The target is the YjbR protein from Actinomycetes.

Target sequence: MPDRPDVPPALVERLRGLLRFPECHEEDAWTGVRWRVRKATVAHVFGGEDQLFRVTFRAEPQEVRAFEHLGHPYFRAGWGVDAVGVVLDGGTDWDEMAELLTDSYCIQAPRQLADAVDRPEPAG

Starting binder sequence: GPFSKREIELLEKLDKDFDLEKIDENMDKFSPAGQKMLKRMLKYIAALPYEEAKKEFKKFLESVKNQ

The predicted pose of the binder on its target:
Amino acid sequence: MPDRPDVPPALVERLRGLLRFPECHEEDAWTGVRWRVRKATVAHVFGGEDQLFRVTFRAEPQEVRAFEHLGHPYFRAGWGVDAVGVVLDGGTDWDEMAELLTDSYCIQAPRQLADAVDRPEPAG
Amino acid sequence: GPFSKREIELLEKLDKDFDLEKIDENMDKFSPAGQKMLKRMLKYIAALPYEEAKKEFKKFLESVKNQ
Repeated sequence: MPDRPDVPPALVERLRGLLRFPECHEEDAWTGVRWRVRKATVAHVFGGEDQLFRVTFRAEPQEVRAFEHLGHPYFRAGWGVDAVGVVLDGGTDWDEMAELLTDSYCIQAPRQLADAVDRPEPAG
Repeated sequence: GPFSKREIELLEKLDKDFDLEKIDENMDKFSPAGQKMLKRMLKYIAALPYEEAKKEFKKFLESVKNQ
């Protein structure tokens, strides 16, 4: 089989732009690419062989259940009990994705970092 | 099979509280051959919804336990 990247570089670049949070670092994972704050995973993008790319992220428990109920493109991901995945395609709502990834960061990050993102300082 | 008894015990612990991130965090505790087999299986199950991924991991575990 041809040796192909797990995730297209353009997709990783798009997600990187949405994950520019304090102390949030991009790294290669066992498959695909993930972003972590300290040791907590905020997002993970993977897929490739079936041309279905997915991003997973954390959500509040009732939100996870709501996404799972809605079904495709959402699914409950295998990152314990509080992870959601989205199958990415040409119809992906990237404004919504930005909000969901920000929410994931705020769940995973230490409180002080999360508060800075959730409540930015007023303009001086 | 490709997993020692101690490695099978580790897989059983990981199955008890299924979480792909915990499996990844423990990857270096397996032999290179075990890591290769496990990574291939995990790449497949990461694409599945949680309940299906959990069931497939358990099937994998039972397969490697059965001789």

All structures and changes in binding described here are computed predictions, with no measurement to confirm them.

## Position 25

What does E25D do in the binder's second helix? The starting design cannot be placed reliably on the target, so Glu25 has no contacts to assign.

Predicted affinity rises, and E25D is carried forward. The binder now takes up a defined position, with Asp25 just brushing target Arg36. A shorter acid may suit this basic spot, though so light a contact hardly explains the gain.

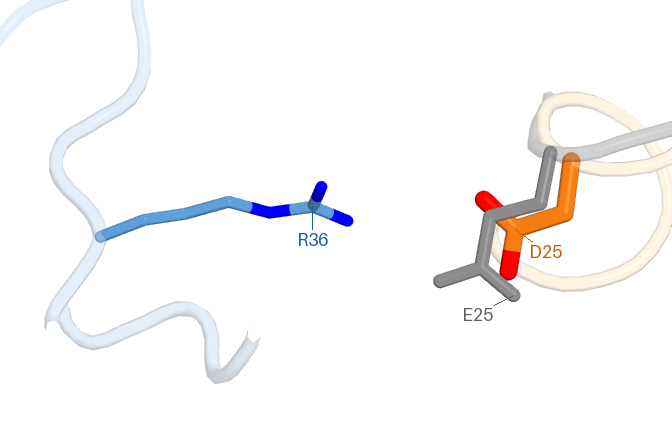
E25D near target Arg36, with the old side chain in gray, the new one in orange and the target in blue. Dashes in these pictures mark polar contacts in a single prediction; the text follows the consensus of the predictions, so the two can differ.

## Position 19

Binder Asp19, in a loop, rests against target Gly80 and hydrogen-bonds to its backbone. How does D19S compare with the best design so far?

It underperforms in silico, and its placement becomes uncertain. Serine can also form hydrogen bonds, but may be too small to keep the packing against the target.

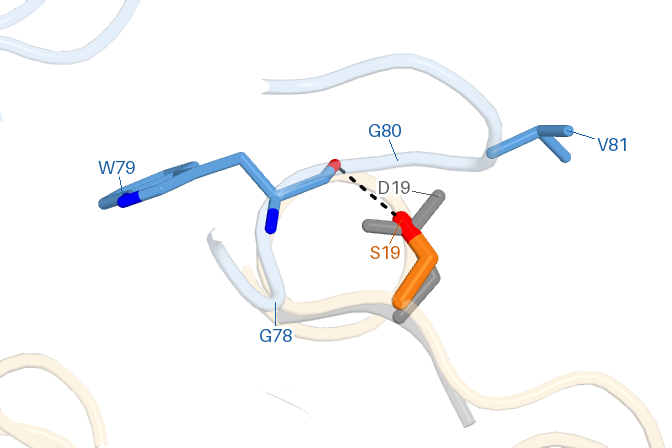
D19S beside target Gly78, Trp79, Gly80 and Val81.

## Lysine at 20

Binder Leu20, in the second helix, lies against target Gly78 and Trp79 and shares a backbone hydrogen bond with that glycine. What follows from L20K?

The mutation is expected to hurt. No dependable binding geometry emerges, possibly because a charged amine is costly to bury where leucine offers a nonpolar surface.

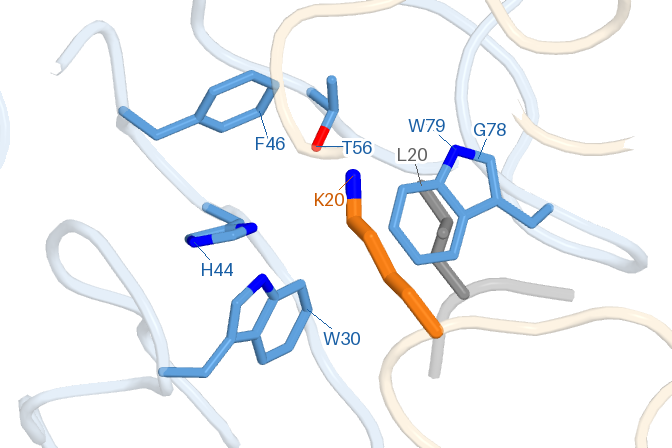
L20K among target Trp30, His44, Phe46, Gly78 and Trp79.

## Tyrosine at 20

What if L20Y puts an aromatic ring where binder Leu20 meets target Gly78 and Trp79?

Predicted affinity falls, and the complex is poorly defined. With lysine and tyrosine both disfavored, the site seems to prefer a compact, nonpolar side chain.

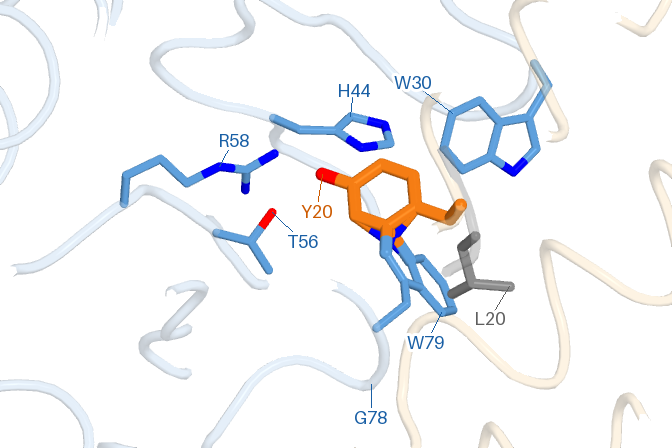
L20Y with target Trp30, His44, Arg58, Gly78 and Trp79.

## Positions 20, 24, 42 and 44

Binder Leu20 touches target Gly78 and Trp79, while binder Asp24 contacts target Trp30 and forms a salt bridge with Arg34. In the binder's third helix, Leu42 meets target Trp30 and Tyr44 meets target Glu49. How does L20Y/D24L/L42P/Y44R fare?

This variant underperforms badly in silico and has no clear placement. It repeats the unfavorable tyrosine, removes a charge pair and puts proline in a helix, any of which could contribute.

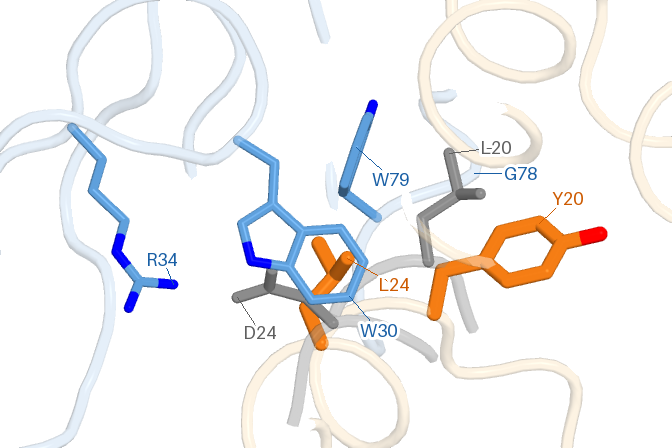
L20Y/D24L with target Trp30, Arg34, Gly78 and Trp79.

## Position 42

Binder Leu42 leans on target Trp30. What does L42Y do alone?

It lowers predicted affinity and leaves the binder's position in doubt. The larger, more polar tyrosine may fit less easily beside the tryptophan ring.

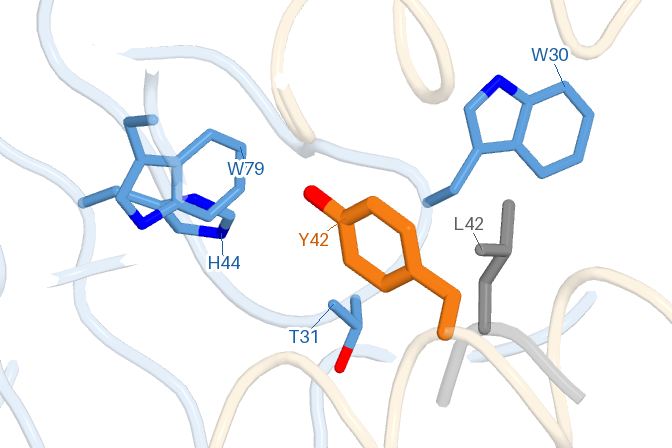
L42Y near target Trp30, Thr31, His44 and Trp79.

## Positions 21, 24, 44 and 47

Binder Glu21 pairs with target Arg58, hydrogen-bonds to Thr41 and lies against Trp79. Binder Asp24 contacts target Trp30 and Arg34, while binder Tyr44 and Ala47 touch target Glu49 and Arg54, respectively. What comes of E21D/D24I/Y44F/A47I?

Predicted affinity falls steeply, and no new contacts can be trusted. Losing the acid at 24 or adding bulk at 47 could be responsible, but the four effects cannot be separated.

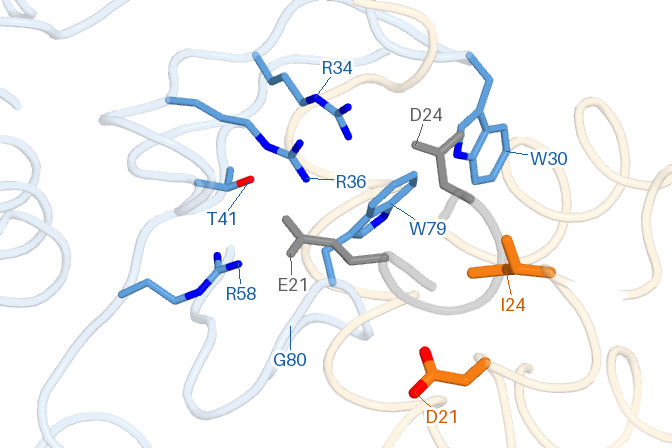
E21D/D24I laid onto the earlier design's pose, with target Trp30, Arg34, Thr41, Arg58 and Trp79.

## Positions 21, 25, 42 and 43

Binder Glu21 and Lys43 form salt bridges with target Arg58 and Asp6, respectively. Binder Asp25 grazes target Arg36, and binder Leu42 touches target Trp30. What is the effect of E21M/D25N/L42N/K43E?

The set is expected to hurt greatly, and the binder finds no reliable position. A plausible cause is that both salt bridges lose their binder partner, with an acid now facing target Asp6.

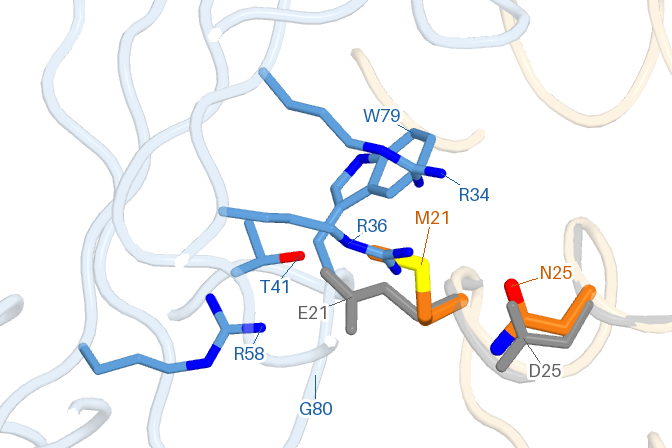
E21M/D25N superimposed on the earlier design's pose, with target Arg34, Arg36, Thr41 and Arg58.

## Positions 19, 21, 24 and 48

Binder Asp19 contacts target Gly80, and binder Glu21 and Asp24 pair with target Arg58 and Arg34, respectively. In a binder loop, Leu48 skims target Phe75 and Gly78. How does D19T/E21D/D24E/L48F compare?

It outperforms the best design so far by a wide margin in silico, and all four mutations are carried forward. Binder Asp21 now bridges both target Arg34 and Arg58, keeps the Thr41 hydrogen bond and adds a backbone bond with Trp79. Binder Glu24 lies against target Ala29, Trp30 and Trp79 and hydrogen-bonds to the backbone of Trp30 and Thr31.

Binder Thr19 still touches target Gly80 but lacks the hydrogen bond, and binder Phe48 only skims target residues 75 to 78. Elsewhere, binder Gln35 gains contact with target Trp30, while binder Tyr44 loses target Glu49.

The two acids may divide the work more effectively, the shorter engaging the arginines and the longer reaching the target loop. No single mutation can be given the credit, however.

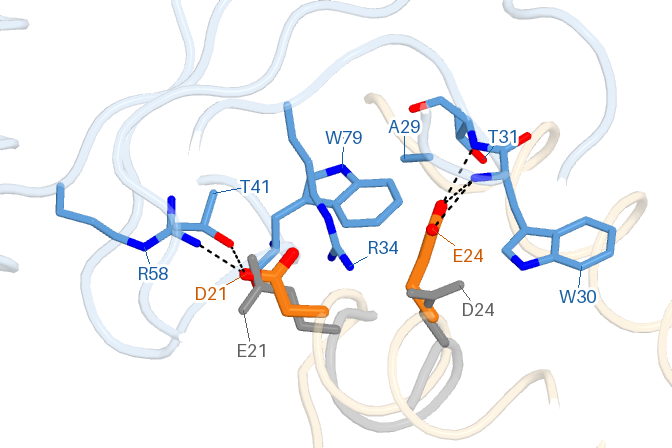
E21D/D24E with target Ala29, Trp30, Thr31, Arg34, Thr41, Arg58 and Trp79.

## Positions 21, 24, 46 and 50

Binder Asp21 holds the two target arginines, and binder Glu24 the target's Trp30 loop. Binder Ala46 nestles against target Phe46 and Trp79, and binder Tyr50 against target Arg76 and Gly78, each also making a backbone hydrogen bond. What does D21L/E24Q/A46P/Y50S do?

Predicted affinity drops sharply, with no well-defined complex. The loss of two charges and an aromatic ring may contribute, as may distortion of the third helix by proline.

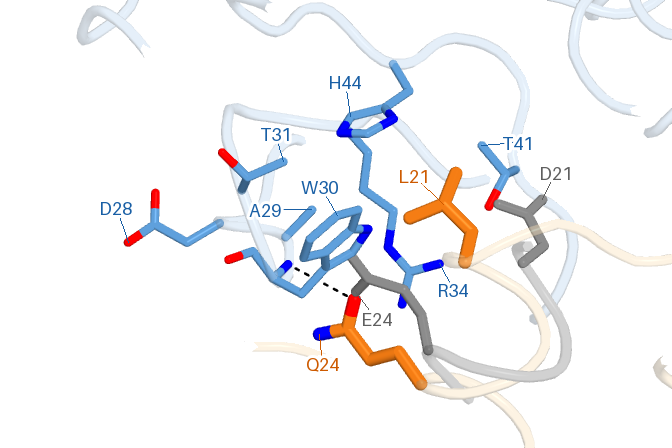
D21L/E24Q near target Ala29, Trp30, Thr31, Arg34 and Thr41.

## Positions 19, 25, 35 and 39

Binder Thr19 touches target Gly80, and binder Asp25 now forms salt bridges with target Arg34 and Arg36. Binder Gln35 and Lys39 both rest on target Trp30. Where does T19I/D25S/Q35E/K39R lead?

In silico, it underperforms heavily and cannot be positioned with confidence. Removing the acid that serves two arginines is a reasonable suspect, although three other mutations accompany it.

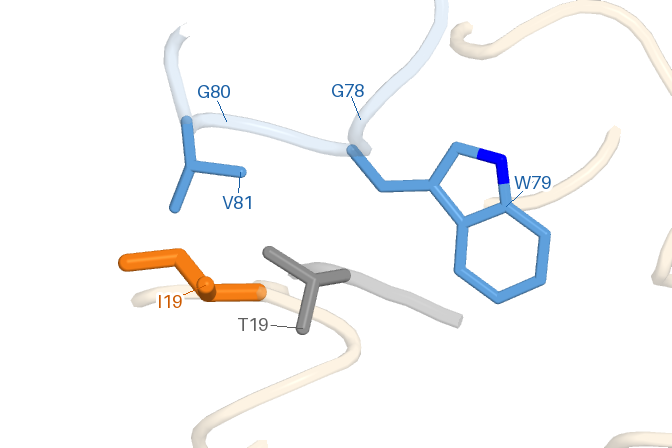
T19I beside target Gly78, Trp79, Gly80 and Val81.

## Position 35

Binder Gln35, in the third helix, lies against target Trp30. Does Q35R make a difference?

Predicted affinity is essentially unchanged, and glutamine stays. Binder Arg35 touches the same ring, which suggests that either long side chain can supply this contact.

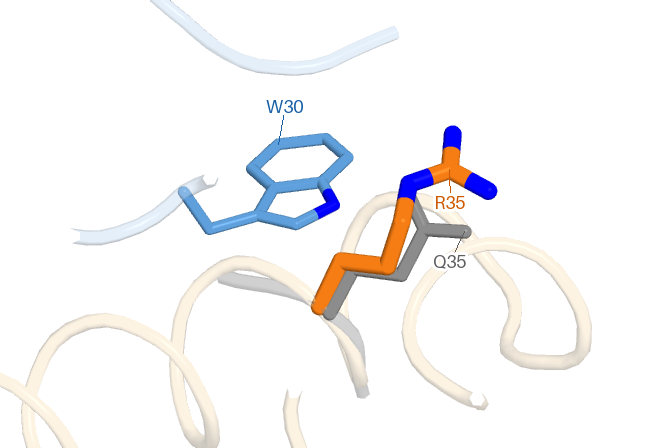
Q35R next to target Trp30.

## Glutamine at 21

Binder Asp21 engages target Arg34, Arg58, Thr41 and Trp79. What happens with D21Q?

The mutation is expected to hurt severely, and the binding geometry becomes unclear. Glutamine is longer and neutral, so it probably cannot replace a carboxylate between two arginines.

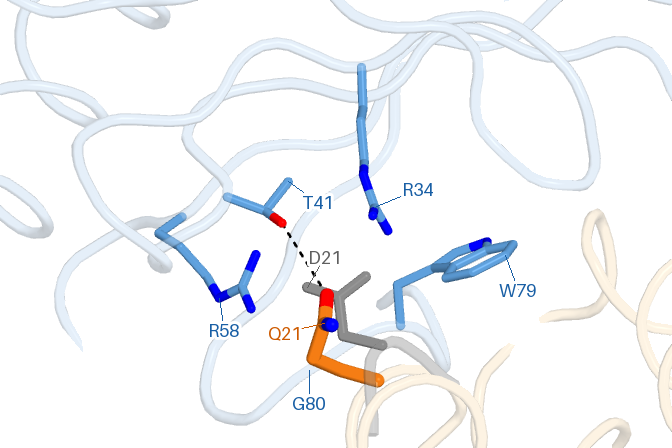
D21Q with target Arg34, Thr41, Arg58 and Trp79.

## Positions 21, 24, 47 and 50

Binder Asp21 and Glu24 contact the target's arginine pair and Trp30 loop. Binder Ala47 touches target Arg54, and binder Tyr50 lies along target Arg76 and Gly78. How does D21W/E24F/A47R/Y50F perform?

Predicted affinity falls far below that of the best design so far, with no credible placement. Bulky rings replace two hydrogen-bonding acids, and binder Arg47 may repel target Arg54, but each mutation's share is unknown.

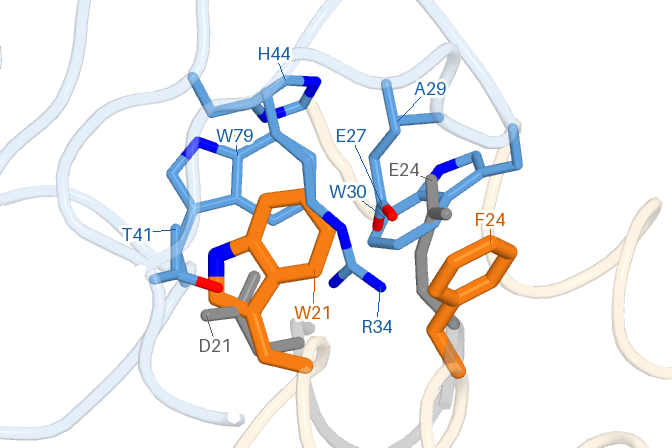
D21W/E24F among target Ala29, Trp30, Arg34, Thr41 and Trp79.

## Position 48

Binder Phe48 makes only glancing contact with target Phe75, Arg76, Ala77 and Gly78. What does F48Q change?

The variant underperforms in silico. Binder Gln48 still grazes target Phe75 and Gly78, and binder Tyr50 gains contact with target Ala77. These small shifts do not explain the result, though the ring may help support the binder's own loop.

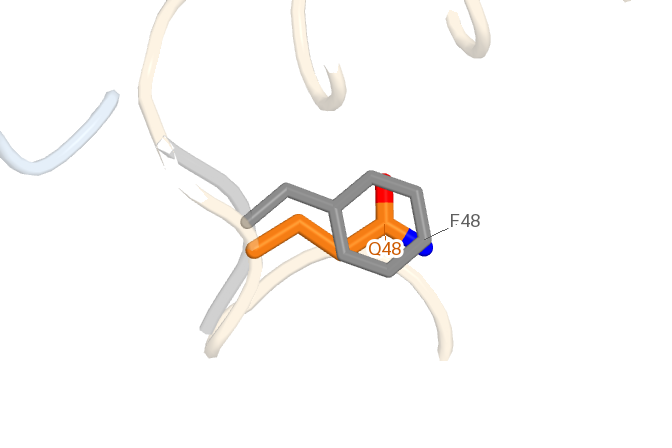
F48Q, with no target residue close enough to be drawn.

## Asparagine at 21

Binder Asp21 pairs with target Arg34 and Arg58 and contacts Thr41 and Trp79. What if D21N substitutes an amide of nearly the same shape?

There is a large fall in predicted affinity. Binder Asn21 still touches and hydrogen-bonds to target Trp79, but both salt bridges and the Thr41 bond disappear. Binder Glu24 turns to target Arg34, giving up Ala29, Thr31 and Trp79, while binder Leu42 gains contact with target Trp30. Because size barely changes, the charge at 21 is probably what matters, perhaps partly by freeing binder Glu24 to reach the target loop.

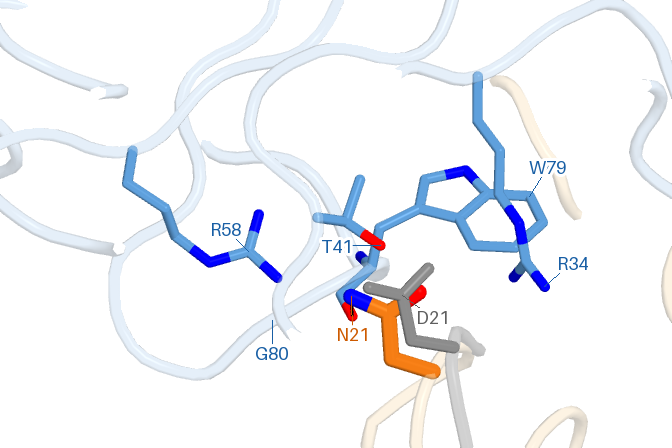
D21N beside target Arg34, Thr41, Arg58 and Trp79.

## Isoleucine at 21

How does D21I fare where binder Asp21 meets target Trp79, Thr41 and the two arginines?

It is expected to hurt a great deal, and no dependable complex emerges. A branched hydrocarbon presumably leaves the target's polar groups without a partner.

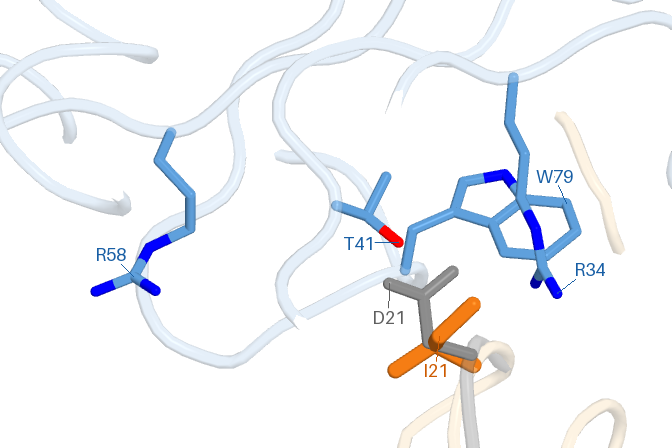
D21I among target Arg34, Thr41, Arg58 and Trp79.

## Position 36

Binder Lys36, in the third helix, has no consistent contact with the target. What does the charge reversal K36E do?

It is expected to help, and it is kept. Binder Glu36 has no lasting partner either, so direct contacts do not explain the gain. A more negative binder may better complement this arginine-rich site at a distance.

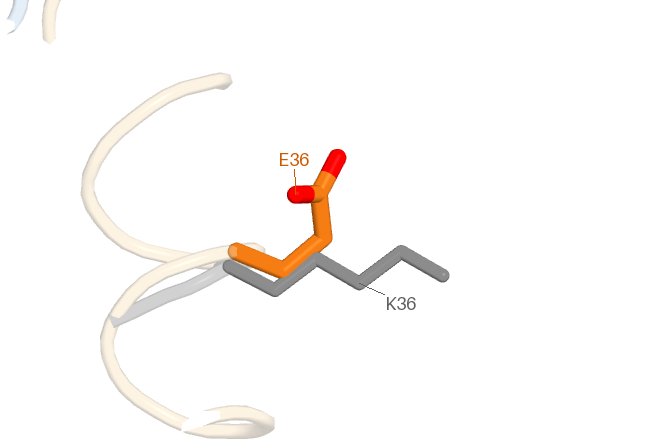
K36E, with no target residue near enough to be shown.

## What the target wants

The best design overall carries D19T/E21D/D24E/E25D/K36E/L48F. It far outperforms the start in silico and has a confidently modelled interface.

Final binder sequence: GPFSKREIELLEKLDKDFTLDKIEDNMDKFSPAGQEMLKRMLKYIAAFPYEEAKKEFKKFLESVKNQ

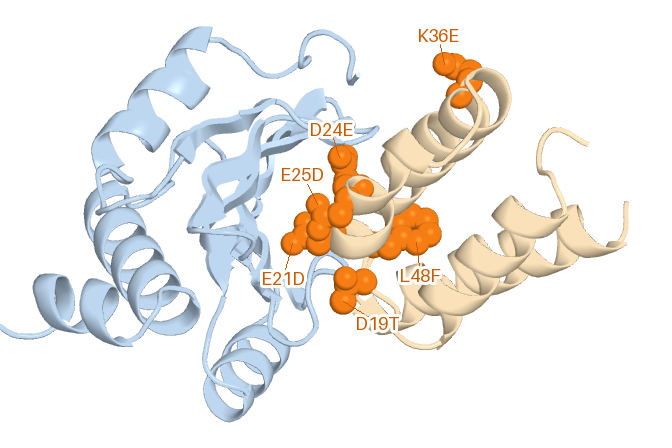
The whole final complex, with the target in pale blue, the binder in pale orange and side chains that differ from the start as orange spheres.

The predictions favor three acids on the binder's second helix. Asp21 has the strongest support and engages target Arg34, Arg58 and Thr41. Binder Glu24, never mutated alone, reaches the backbone of target Trp30 and Thr31, and binder Asp25 pairs with target Arg34 and Arg36.

Around these acids, the predictions favor leucine at binder positions 20 and 42, near the target's two tryptophans, along with phenylalanine over glutamine at 48 and glutamate over lysine at 36. Binder position 35 accepts glutamine or arginine against target Trp30. The modelled interface also uses binder Lys39 and Lys43 opposite target Asp3 and Asp6, small binder Ala46 and Ala47 against target Phe46 and Arg54, and binder Tyr50 along target Arg76, though none of these is tested singly.

Above all, the predictions argue against a neutral residue at binder position 21. They also disfavor serine at 19, lysine or tyrosine at 20, tyrosine at 42, and combinations that strip acids from the second helix.